Target: biotin carboxyl carrier protein of acetyl-CoA carboxylase, from Lactobacillaceae: MLENEIEKLLDKFDHSSLTEMKVSDSGASVYFSKQKNASYHETPSVNSSTPDVQVNQKPSSKPKEPKPSVKINSAQGSKVKAPMVGIVYFAPDPHKPEFKKIGDHVDKGETICVIEAMKINNEIKSPVSGTISKRLVKNGSMVQYHQPIFDIKED
Starting binder, a minibinder of 79 residues: SMYYLVLFRIRRKEMIRVILEILDELERNVRGKAMEVIPVSEEYMVGMILFEREENLERMMRILRERGFEIVYGPIPAN

This is the structural model for those sequences.
């Protein structure tokens, strides 16, 4: 990101209603804030240290569908994909049981996980009724938009 | 809830232009609290915007859609 682009972003940010904005790309980030009590000035962090947490690496696994050469499975599995970026948690807090486990039945609209983004917890609801067959990401990991989180075998 | 979270898909090659257009709307027509933009693939970014709650949510969403922003999730109530 070029310096003149950063200046344009800052100017528009200043005239907008936003109180903060962050743009991250390829391990670099730019953060703007209208808070004056912090000693934060424009930080041209084109390459700040990436948290080495890359939630959406190249597909770390093709779907682990074993070669299903023997059985015709008429029921199609559905993937629940992250509707947003953030950190996924499978329980409402670390001291409570998980919303659902592998093998549990879920109804359409039941909460199956939470994605935390921008310090806000967003409950993710199952889009279908069925049985959870796989959990594709680890608790507390970063997920990307459209990243599969669960495989659900539909009723 | 105090806010609505809306997610936008943005082509990486158009990122600066699209962000500037979103900021123009946040100056003129809608109010927001915070925005975060991150990469989600080699081709796309996602912009996450907390919009302030307004009585006329339908007006806000119509303005955003008419500007051609690609909304992929939301609005979701957020606090």
């Amino acid at each position: 990101m070029l310096e003149n682009e950063i200046e344009k972003l800052l100017d528009k940010f200043d005239h907008s209603s936003l109180t903060e904005m962050k743009v991250s790309d390829s391990g670099a980030s730019v953060y703007f804030s209208k808070q004056k009590n912090a000693s934060y000035h424009e930080t041209p962090s084109v390459n700040s240290s990436t948290p080495d947490v890359q939630v959406n690496q190249k597909p770390s696994s093709k779907p682990k569908e074993p070669k299903p050469s023997v059985k015709i499975n008429s029921a199609q599995g559905s993937k629940v994909k992250a509707p947003m970026v953030g950190i996924v948690y499978f329980a409402p807090d670390p001291h409570k049981p998980e919303f659902k486990k592998i093998g549990d039945h879920v109804d359409k609209g039941e909460t199956i996980c939470v994605i935390e983004a921008m310090k806000i917890n967003n409950e993710i609801k199952s889009p279908v009724s069925g049985t959870i067959s796989k959990r594709l990401v680890k608790n507390g990991s970063m997920v990307q938009y459209h990243q599969p989180i669960f495989d659900i075998k539909e009723d | 809830s105090m806010y609505y979270l809306v997610l936008f898909r943005i082509r990486r090659k158009e990122m600066i232009r699209v962000i500037l257009e979103i900021l123009d709307e946040l100056e003129r027509n809608v109010r927001g609290k915070a925005m975060e933009v991150i990469p989600v693939s080699e081709e796309y970014m996602v912009g996450m915007i907390l919009f302030e709650r307004e009585e006329n949510l339908e007006r806000m969403m119509r303005i955003l859609r008419e500007r051609g922003f690609e909304i992929v999730y939301g609005p979701i109530p957020a606090n």

The structures and the binding outcomes described here are all computed from models, and no experiment has yet tested them.

## Trial 1: L7S

Binder residue Leu7 sits on strand 1, where its side chain rests against the target's Met84. What happens when this greasy side chain becomes a small, polar serine?

Result: the edit is predicted to be tolerated, with no real change, so the starting design remains the running best. Ser7 makes no lasting contact with the target. Leu7's single contact with Met84 probably contributes little in this pose.

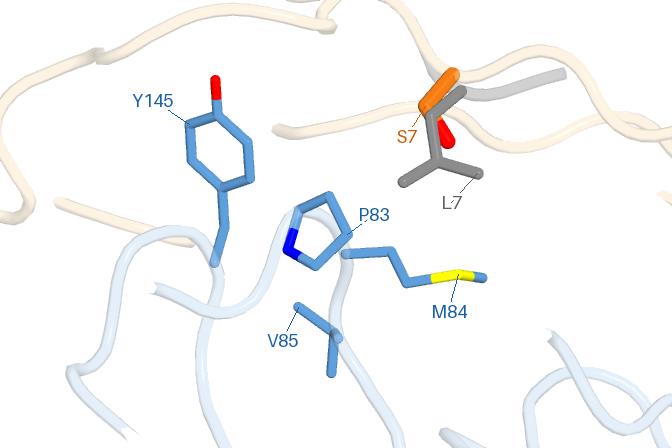
Close-up of L7S, with the old side chain in gray, the new one in orange and the target's Pro83, Met84, Val85 and Tyr145 in blue. Only one of the repeated predictions is pictured each time, with dashes for its possible hydrogen bonds; the text follows the consensus of the predictions, so the two can differ.

## Trial 2: L20E

Leu20, on the binder's helix 1, lies against the target's Lys8, Leu9 and Lys12. Two of those three neighbors are positively charged. Does a negatively charged glutamate do better here than leucine?

Result: the modelled interface deteriorates, and the running best stands. Glu20 does form a salt bridge with the target's Lys8 and still touches Lys12, but the contact with Leu9 is gone. The likely reason is that one new charge pair does not repay the lost greasy contact.

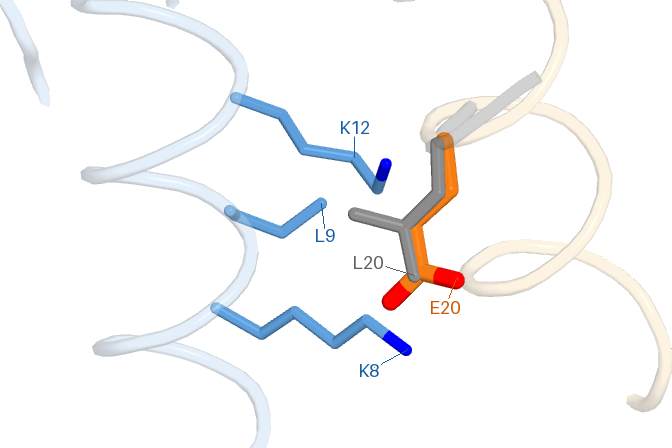
Close-up of L20E beside the target's Lys8, Leu9 and Lys12.

## Trial 3: V72P

Val72 is on the binder's strand 4 and touches the target's Tyr145. How does the design respond to a proline, which is rigid and cannot donate a backbone hydrogen bond?

Result: the edit is predicted to be advantageous, and V72P is carried forward into the running best. The whole pose shifts. Pro72 now meets the target's Met142 and Gln144, while binder residues Leu5 and Leu7 both reach Val85, and Leu5 also reaches Met118. In exchange, Arg12 loses a hydrogen bond to the target's Ser26. The extra greasy contacts may explain the gain, though with so much moving, proline's own share is unclear.

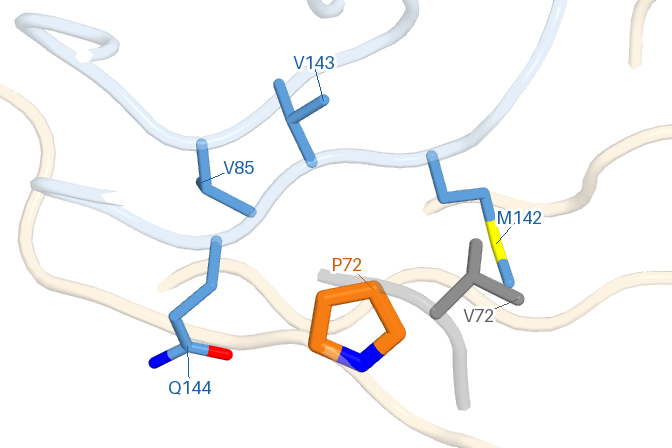
Close-up of V72P, with the old binder laid onto the new pose, near the target's Val85, Met142, Val143 and Gln144.

## Trial 4: L26D

Leu26, near the end of helix 1, does two jobs: its backbone hydrogen-bonds with the target's Ser17, and its side chain covers Leu18. Can an aspartate take over?

Result: the variant is predicted to be severely damaging and is dropped. The side chain of Asp26 hydrogen-bonds to Ser17, but the backbone hydrogen bonds are lost and the pose shifts, costing Leu5 its contacts with the target's Val85 and Met118. A charged side chain is probably a poor partner for Leu18.

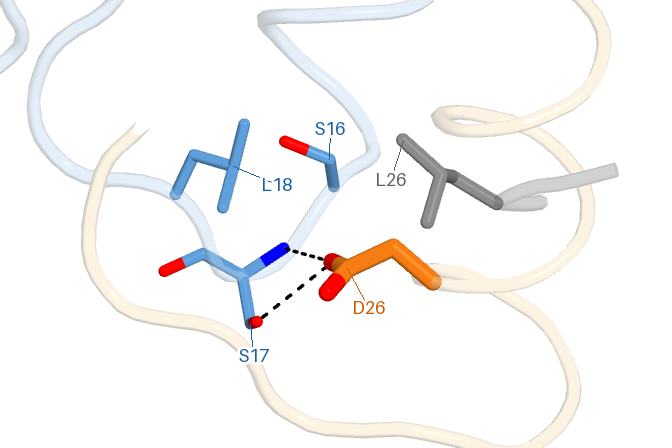
Close-up of L26D beside the target's Ser16, Ser17 and Leu18.

## Trial 5: I19L

Ile19, on helix 1, presses against the target's Leu9. Leucine has the same atoms in a different branching pattern. Does the shape matter?

Result: the edit is predicted to be tolerated, ranking level with the running best, which is kept. Leu19 still meets Leu9, and the binder's Ile16 now touches Leu9 as well. Equal size and greasiness probably make the two interchangeable here.

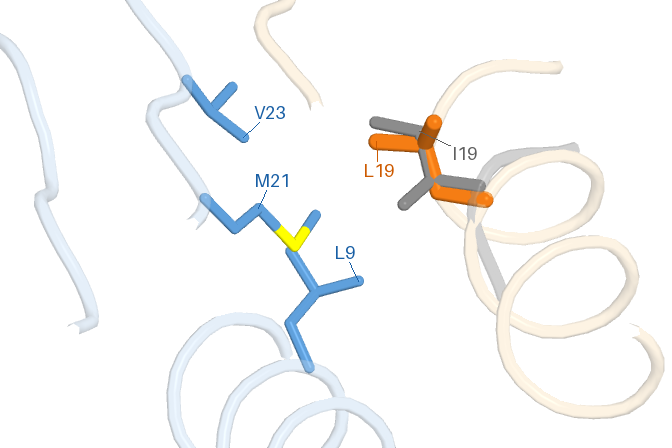
Close-up of I19L beside the target's Leu9, Met21 and Val23.

## Trial 6: L20M

Position 20 returns, again with leucine touching the target's Lys8, Leu9 and Lys12. This time the replacement is methionine, which is greasy but longer and more flexible. Is that a better fit?

Result: there is no meaningful difference, and the running best keeps its leucine. Met20 holds on to Lys8 and Leu9 but gives up Lys12. Unlike the glutamate tried earlier, it keeps the greasy contact with Leu9, which probably explains why it is tolerated.

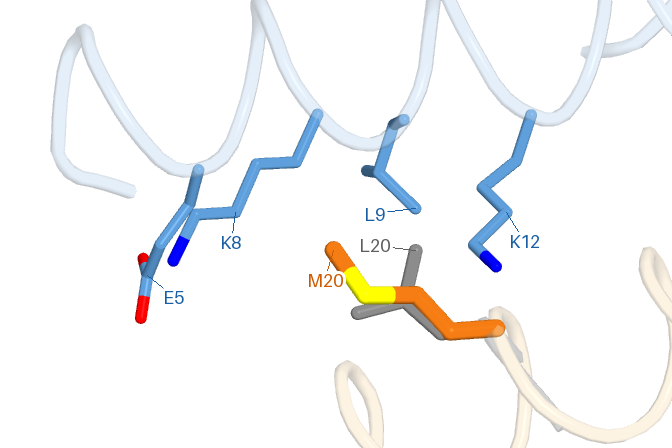
Close-up of L20M beside the target's Glu5, Lys8, Leu9 and Lys12.

## Trial 7: L26Y

Leu26 still pairs through its backbone with the target's Ser17 and covers Leu18. What if the side chain is tyrosine, large and aromatic?

Result: the modelled interface deteriorates sharply, and the edit is not kept. Tyr26 touches Ser16 and Leu18, yet the backbone hydrogen bonds to Ser17 disappear and the pose shifts, as they did with aspartate. Tyrosine's bulk is a likely cause.

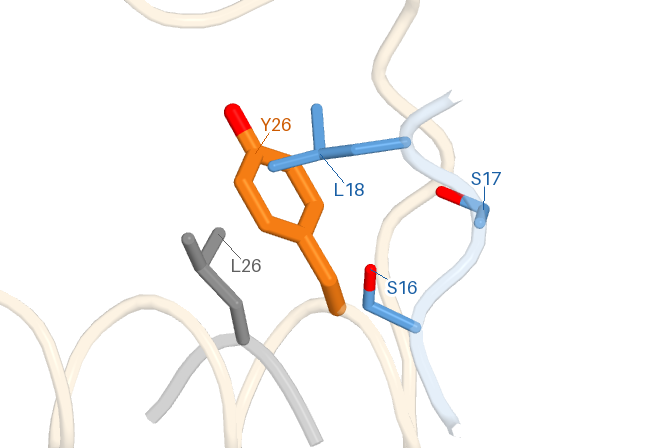
Close-up of L26Y beside the target's Ser16, Ser17 and Leu18.

## Trial 8: I38V

Ile38, on the binder's strand 2, rests on the target's Ile87. Valine is one carbon smaller. Does trimming the side chain help or hurt?

Result: the edit is predicted to be advantageous, and I38V joins the running best. The contacts do not explain why: Val38 only lightly grazes the target's Ser24, Ile87 and Tyr89, and the binder's Met15 loses its touch on Met1.

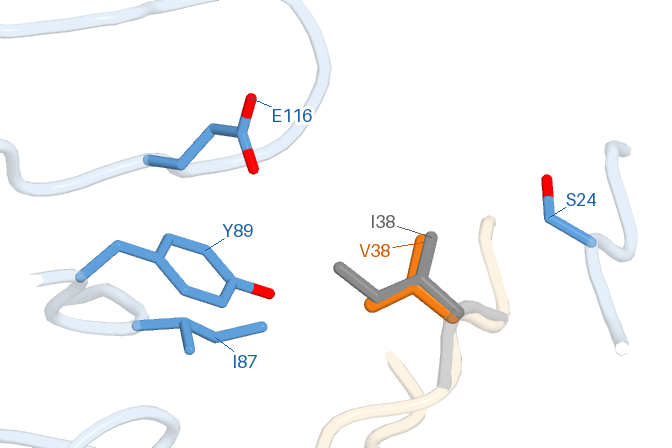
Close-up of I38V beside the target's Ser24, Ile87, Tyr89 and Glu116.

## Trial 9: V40T

Val40 lies in a loop just after strand 2, against the target's Ile87 and Gly140. Threonine has almost the same shape but carries a hydroxyl group. Is shape enough?

Result: it is not, according to the model. The variant is predicted to be highly damaging, and Val40 stays. Thr40 makes no lasting contact, and binder residues Leu5, Leu7 and Pro72 each lose a contact too. The likely reason is polarity, since a hydroxyl gains little beside Ile87.

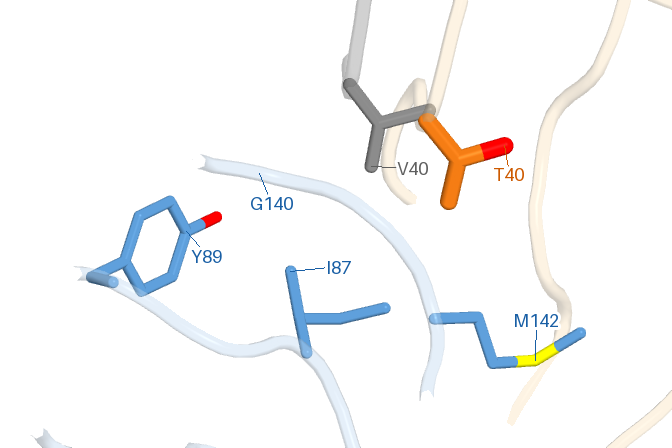
Close-up of V40T beside the target's Ile87, Tyr89, Gly140 and Met142.

## Trial 10: V37Y

Val37, on strand 2, hydrogen-bonds through its backbone with the target's Lys22 and Ser24, while its side chain meets Val23. Can this position hold a much larger tyrosine?

Result: the edit is predicted to be tolerated, with little change either way, and the running best is unaltered. Tyr37 keeps every one of those contacts, although binder residues Asp24, Pro39 and Met45 each lose one nearby. The preserved backbone pairing probably matters more here than side-chain size.

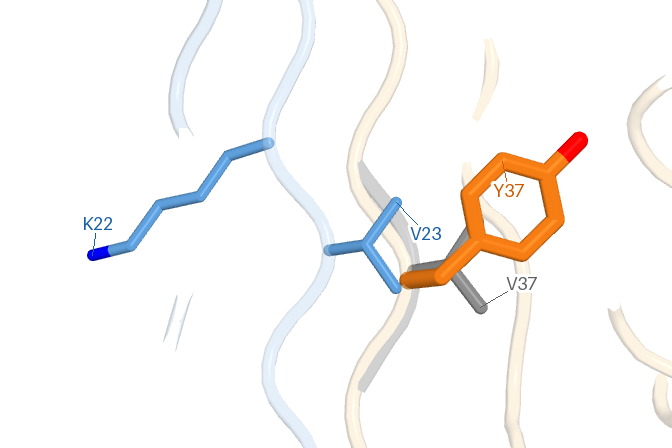
Close-up of V37Y beside the target's Lys22 and Val23.

## Trial 11: L7D + L26Y + G32K

Three edits arrive together. Leu7 now touches the target's Gly86 and Met142; Leu26 pairs with Ser17 and covers Leu18; Gly32, in the loop after helix 1, hydrogen-bonds to Ser17 through its backbone. What does the combination do?

Result: the modelled interface deteriorates badly, and all three edits are discarded. Asp7's side chain hydrogen-bonds to the backbone of Val85, and Lys32 keeps the bond to Ser17 while also touching Leu18. Tyr26 has no lasting contact. L26Y was severely damaging alone, so it may account for much of the loss, but the shares of L7D and G32K cannot be separated.

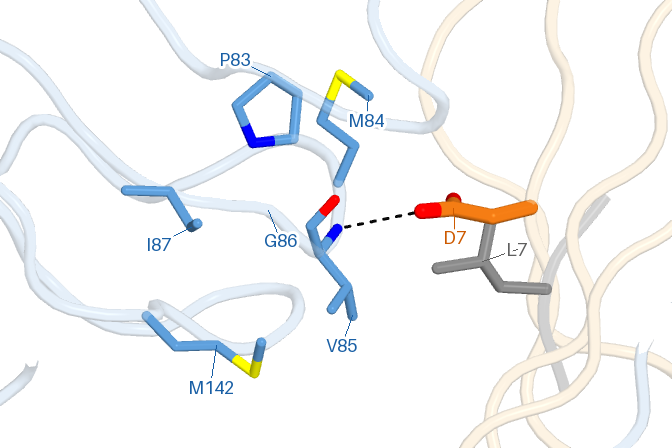
Close-up of L7D near the target's Pro83, Met84, Val85, Gly86, Ile87 and Met142.

## Trial 12: L5I + V38Y + P77A

Leu5, on strand 1, covers the target's Val85 and Met118. Val38 grazes Ser24, Ile87 and Tyr89, and Pro77, on strand 4, lightly touches Ile120. How does this trio fare?

Result: it is predicted to be severely damaging, and the running best stands. Ile5 only brushes Met84, Tyr38 moves to Val85, and Ala77 touches nothing steadily. Val40 also loses the target's Ile87. Weaker greasy contact is a plausible cause, but no single edit can be blamed.

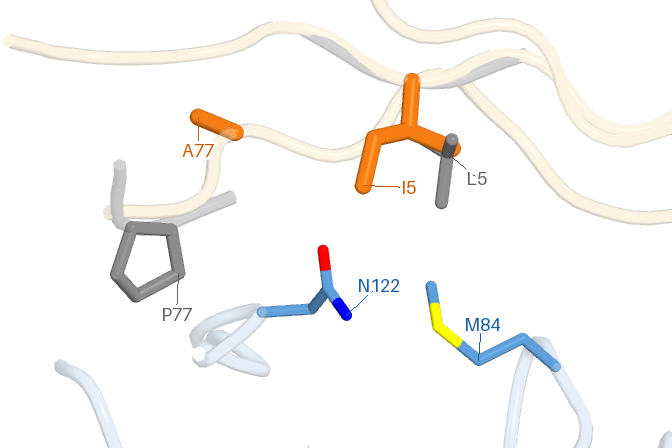
Close-up of L5I and P77A, with the old binder laid onto the new pose, near the target's Met84 and Asn122.

## Trial 13: V38F + P72M + P77D

Val38 and Pro77 change again, this time with Pro72, which touches the target's Met142 and Gln144. The newcomers are aromatic, flexible and charged, respectively. Do they suit the site?

Result: the variant is predicted to be damaging, though less drastically than the last, and is set aside. Phe38 grazes only Ser24 and Ile87, Met72 keeps Gln144 but loses Met142, and Asp77 lightly touches Ile120 and Asn122. Val40 again loses Ile87. The edits' separate effects remain unknown.

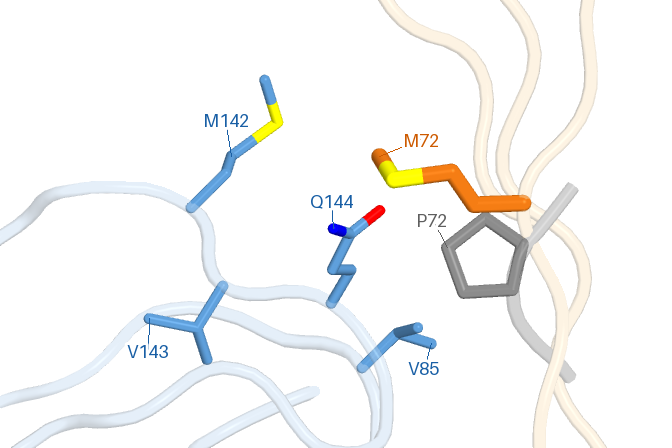
Close-up of P72M near the target's Val85, Met142, Val143 and Gln144.

## Trial 14: G32A

Gly32's backbone hydrogen-bonds to the target's Ser17. Does adding a single methyl group disturb it?

Result: hardly; the edit is predicted to be tolerated and the running best is unchanged. Ala32 keeps the bond, while the binder's Leu23 loses contact with Phe13. The added group is probably too small to matter much.

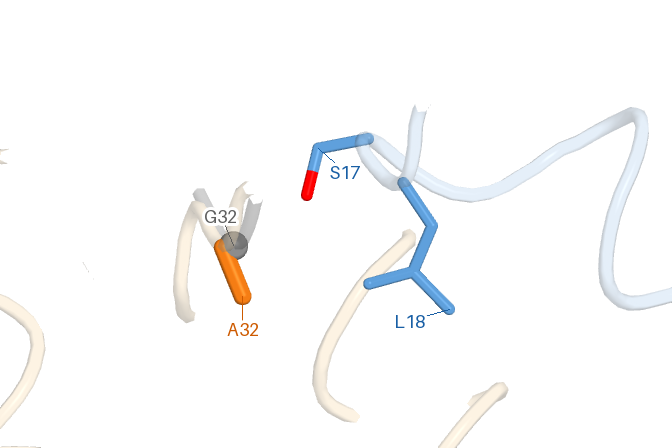
Close-up of G32A beside the target's Ser17 and Leu18.

## Trial 15: A34L

Ala34, on strand 2, touches the target's Glu20. Would a larger, greasier leucine find more to hold?

Result: it does find more, but the prediction barely moves, and Ala34 stays. Leu34 touches both Glu20 and Met118, and neighboring Lys33 gains a backbone hydrogen bond with Glu20. The contacts do not show why these additions bring no benefit.

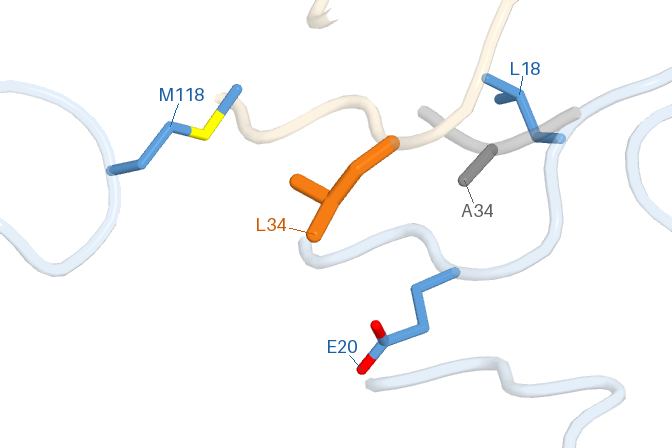
Close-up of A34L beside the target's Leu18, Glu20 and Met118.

## Trial 16: M45K + N56D + P72V

Met45, on strand 3, lies against the target's Asp25. Asn56, on helix 2, has no steady contact with the target. Pro72 touches Met142 and Gln144. What do these three edits do together?

Result: the modelled interface improves, and all three are carried forward. Lys45 forms a salt bridge with Asp25 and hydrogen-bonds to the backbone of Ser24. Asp56 still touches nothing, and Val72 meets Met142, Val143 and Gln144. Lysine's charge suits Asp25, a likely contributor, but the trial does not isolate it.

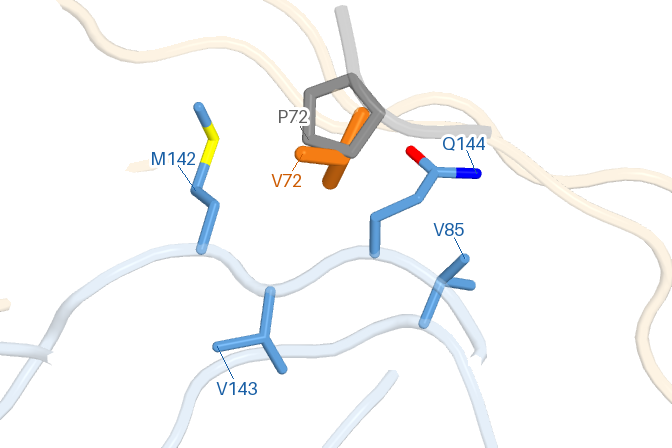
Close-up of P72V near the target's Val85, Met142, Val143 and Gln144.

## The final design

The last running best is the overall best, predicted to be far better than the start. With valine back at position 72, it differs from the starting design by I38V, M45K and N56D.

Final binder: SMYYLVLFRIRRKEMIRVILEILDELERNVRGKAMEVVPVSEEYKVGMILFEREEDLERMMRILRERGFEIVYGPIPAN

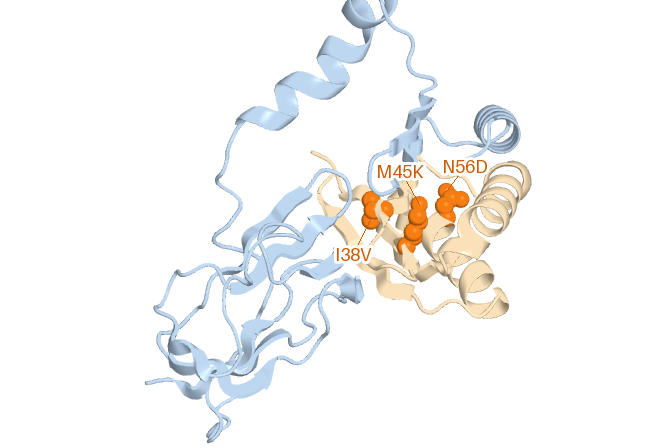
The whole final complex, with the target in pale blue, the binder in pale orange and the side chains that differ from the start as orange spheres.

## What this target wants from a binder

The predictions favor a greasy face on helix 1. Position 20 needs a greasy side chain against the target's Leu9: leucine and methionine serve equally, while glutamate is damaging. Position 19 accepts isoleucine or leucine. Position 26 is the strictest, since both aspartate and tyrosine cost the backbone bonds to Ser17, so leucine is the one to keep.

Strand 2 pairs with the target's strand through its backbone, and positions 34 and 37 tolerate larger side chains. At position 38 valine is favored over isoleucine; tyrosine and phenylalanine appear only in damaging combinations. Position 40 needs valine's greasy surface against Ile87, and threonine should be avoided.

Charge is favored where it has a partner: Lys45 and Arg12 both face the target's Asp25, and Asp24 faces Lys12. The evidence for Lys45 comes from a combined trial, so it is promising but unproven even within the model.

Position 72 warns against fixed rules. Proline helped in one setting, and valine returned as part of a later improvement. Position 7 tolerated serine in the starting pose, but its leucine later gained contacts, so that tolerance may not carry over.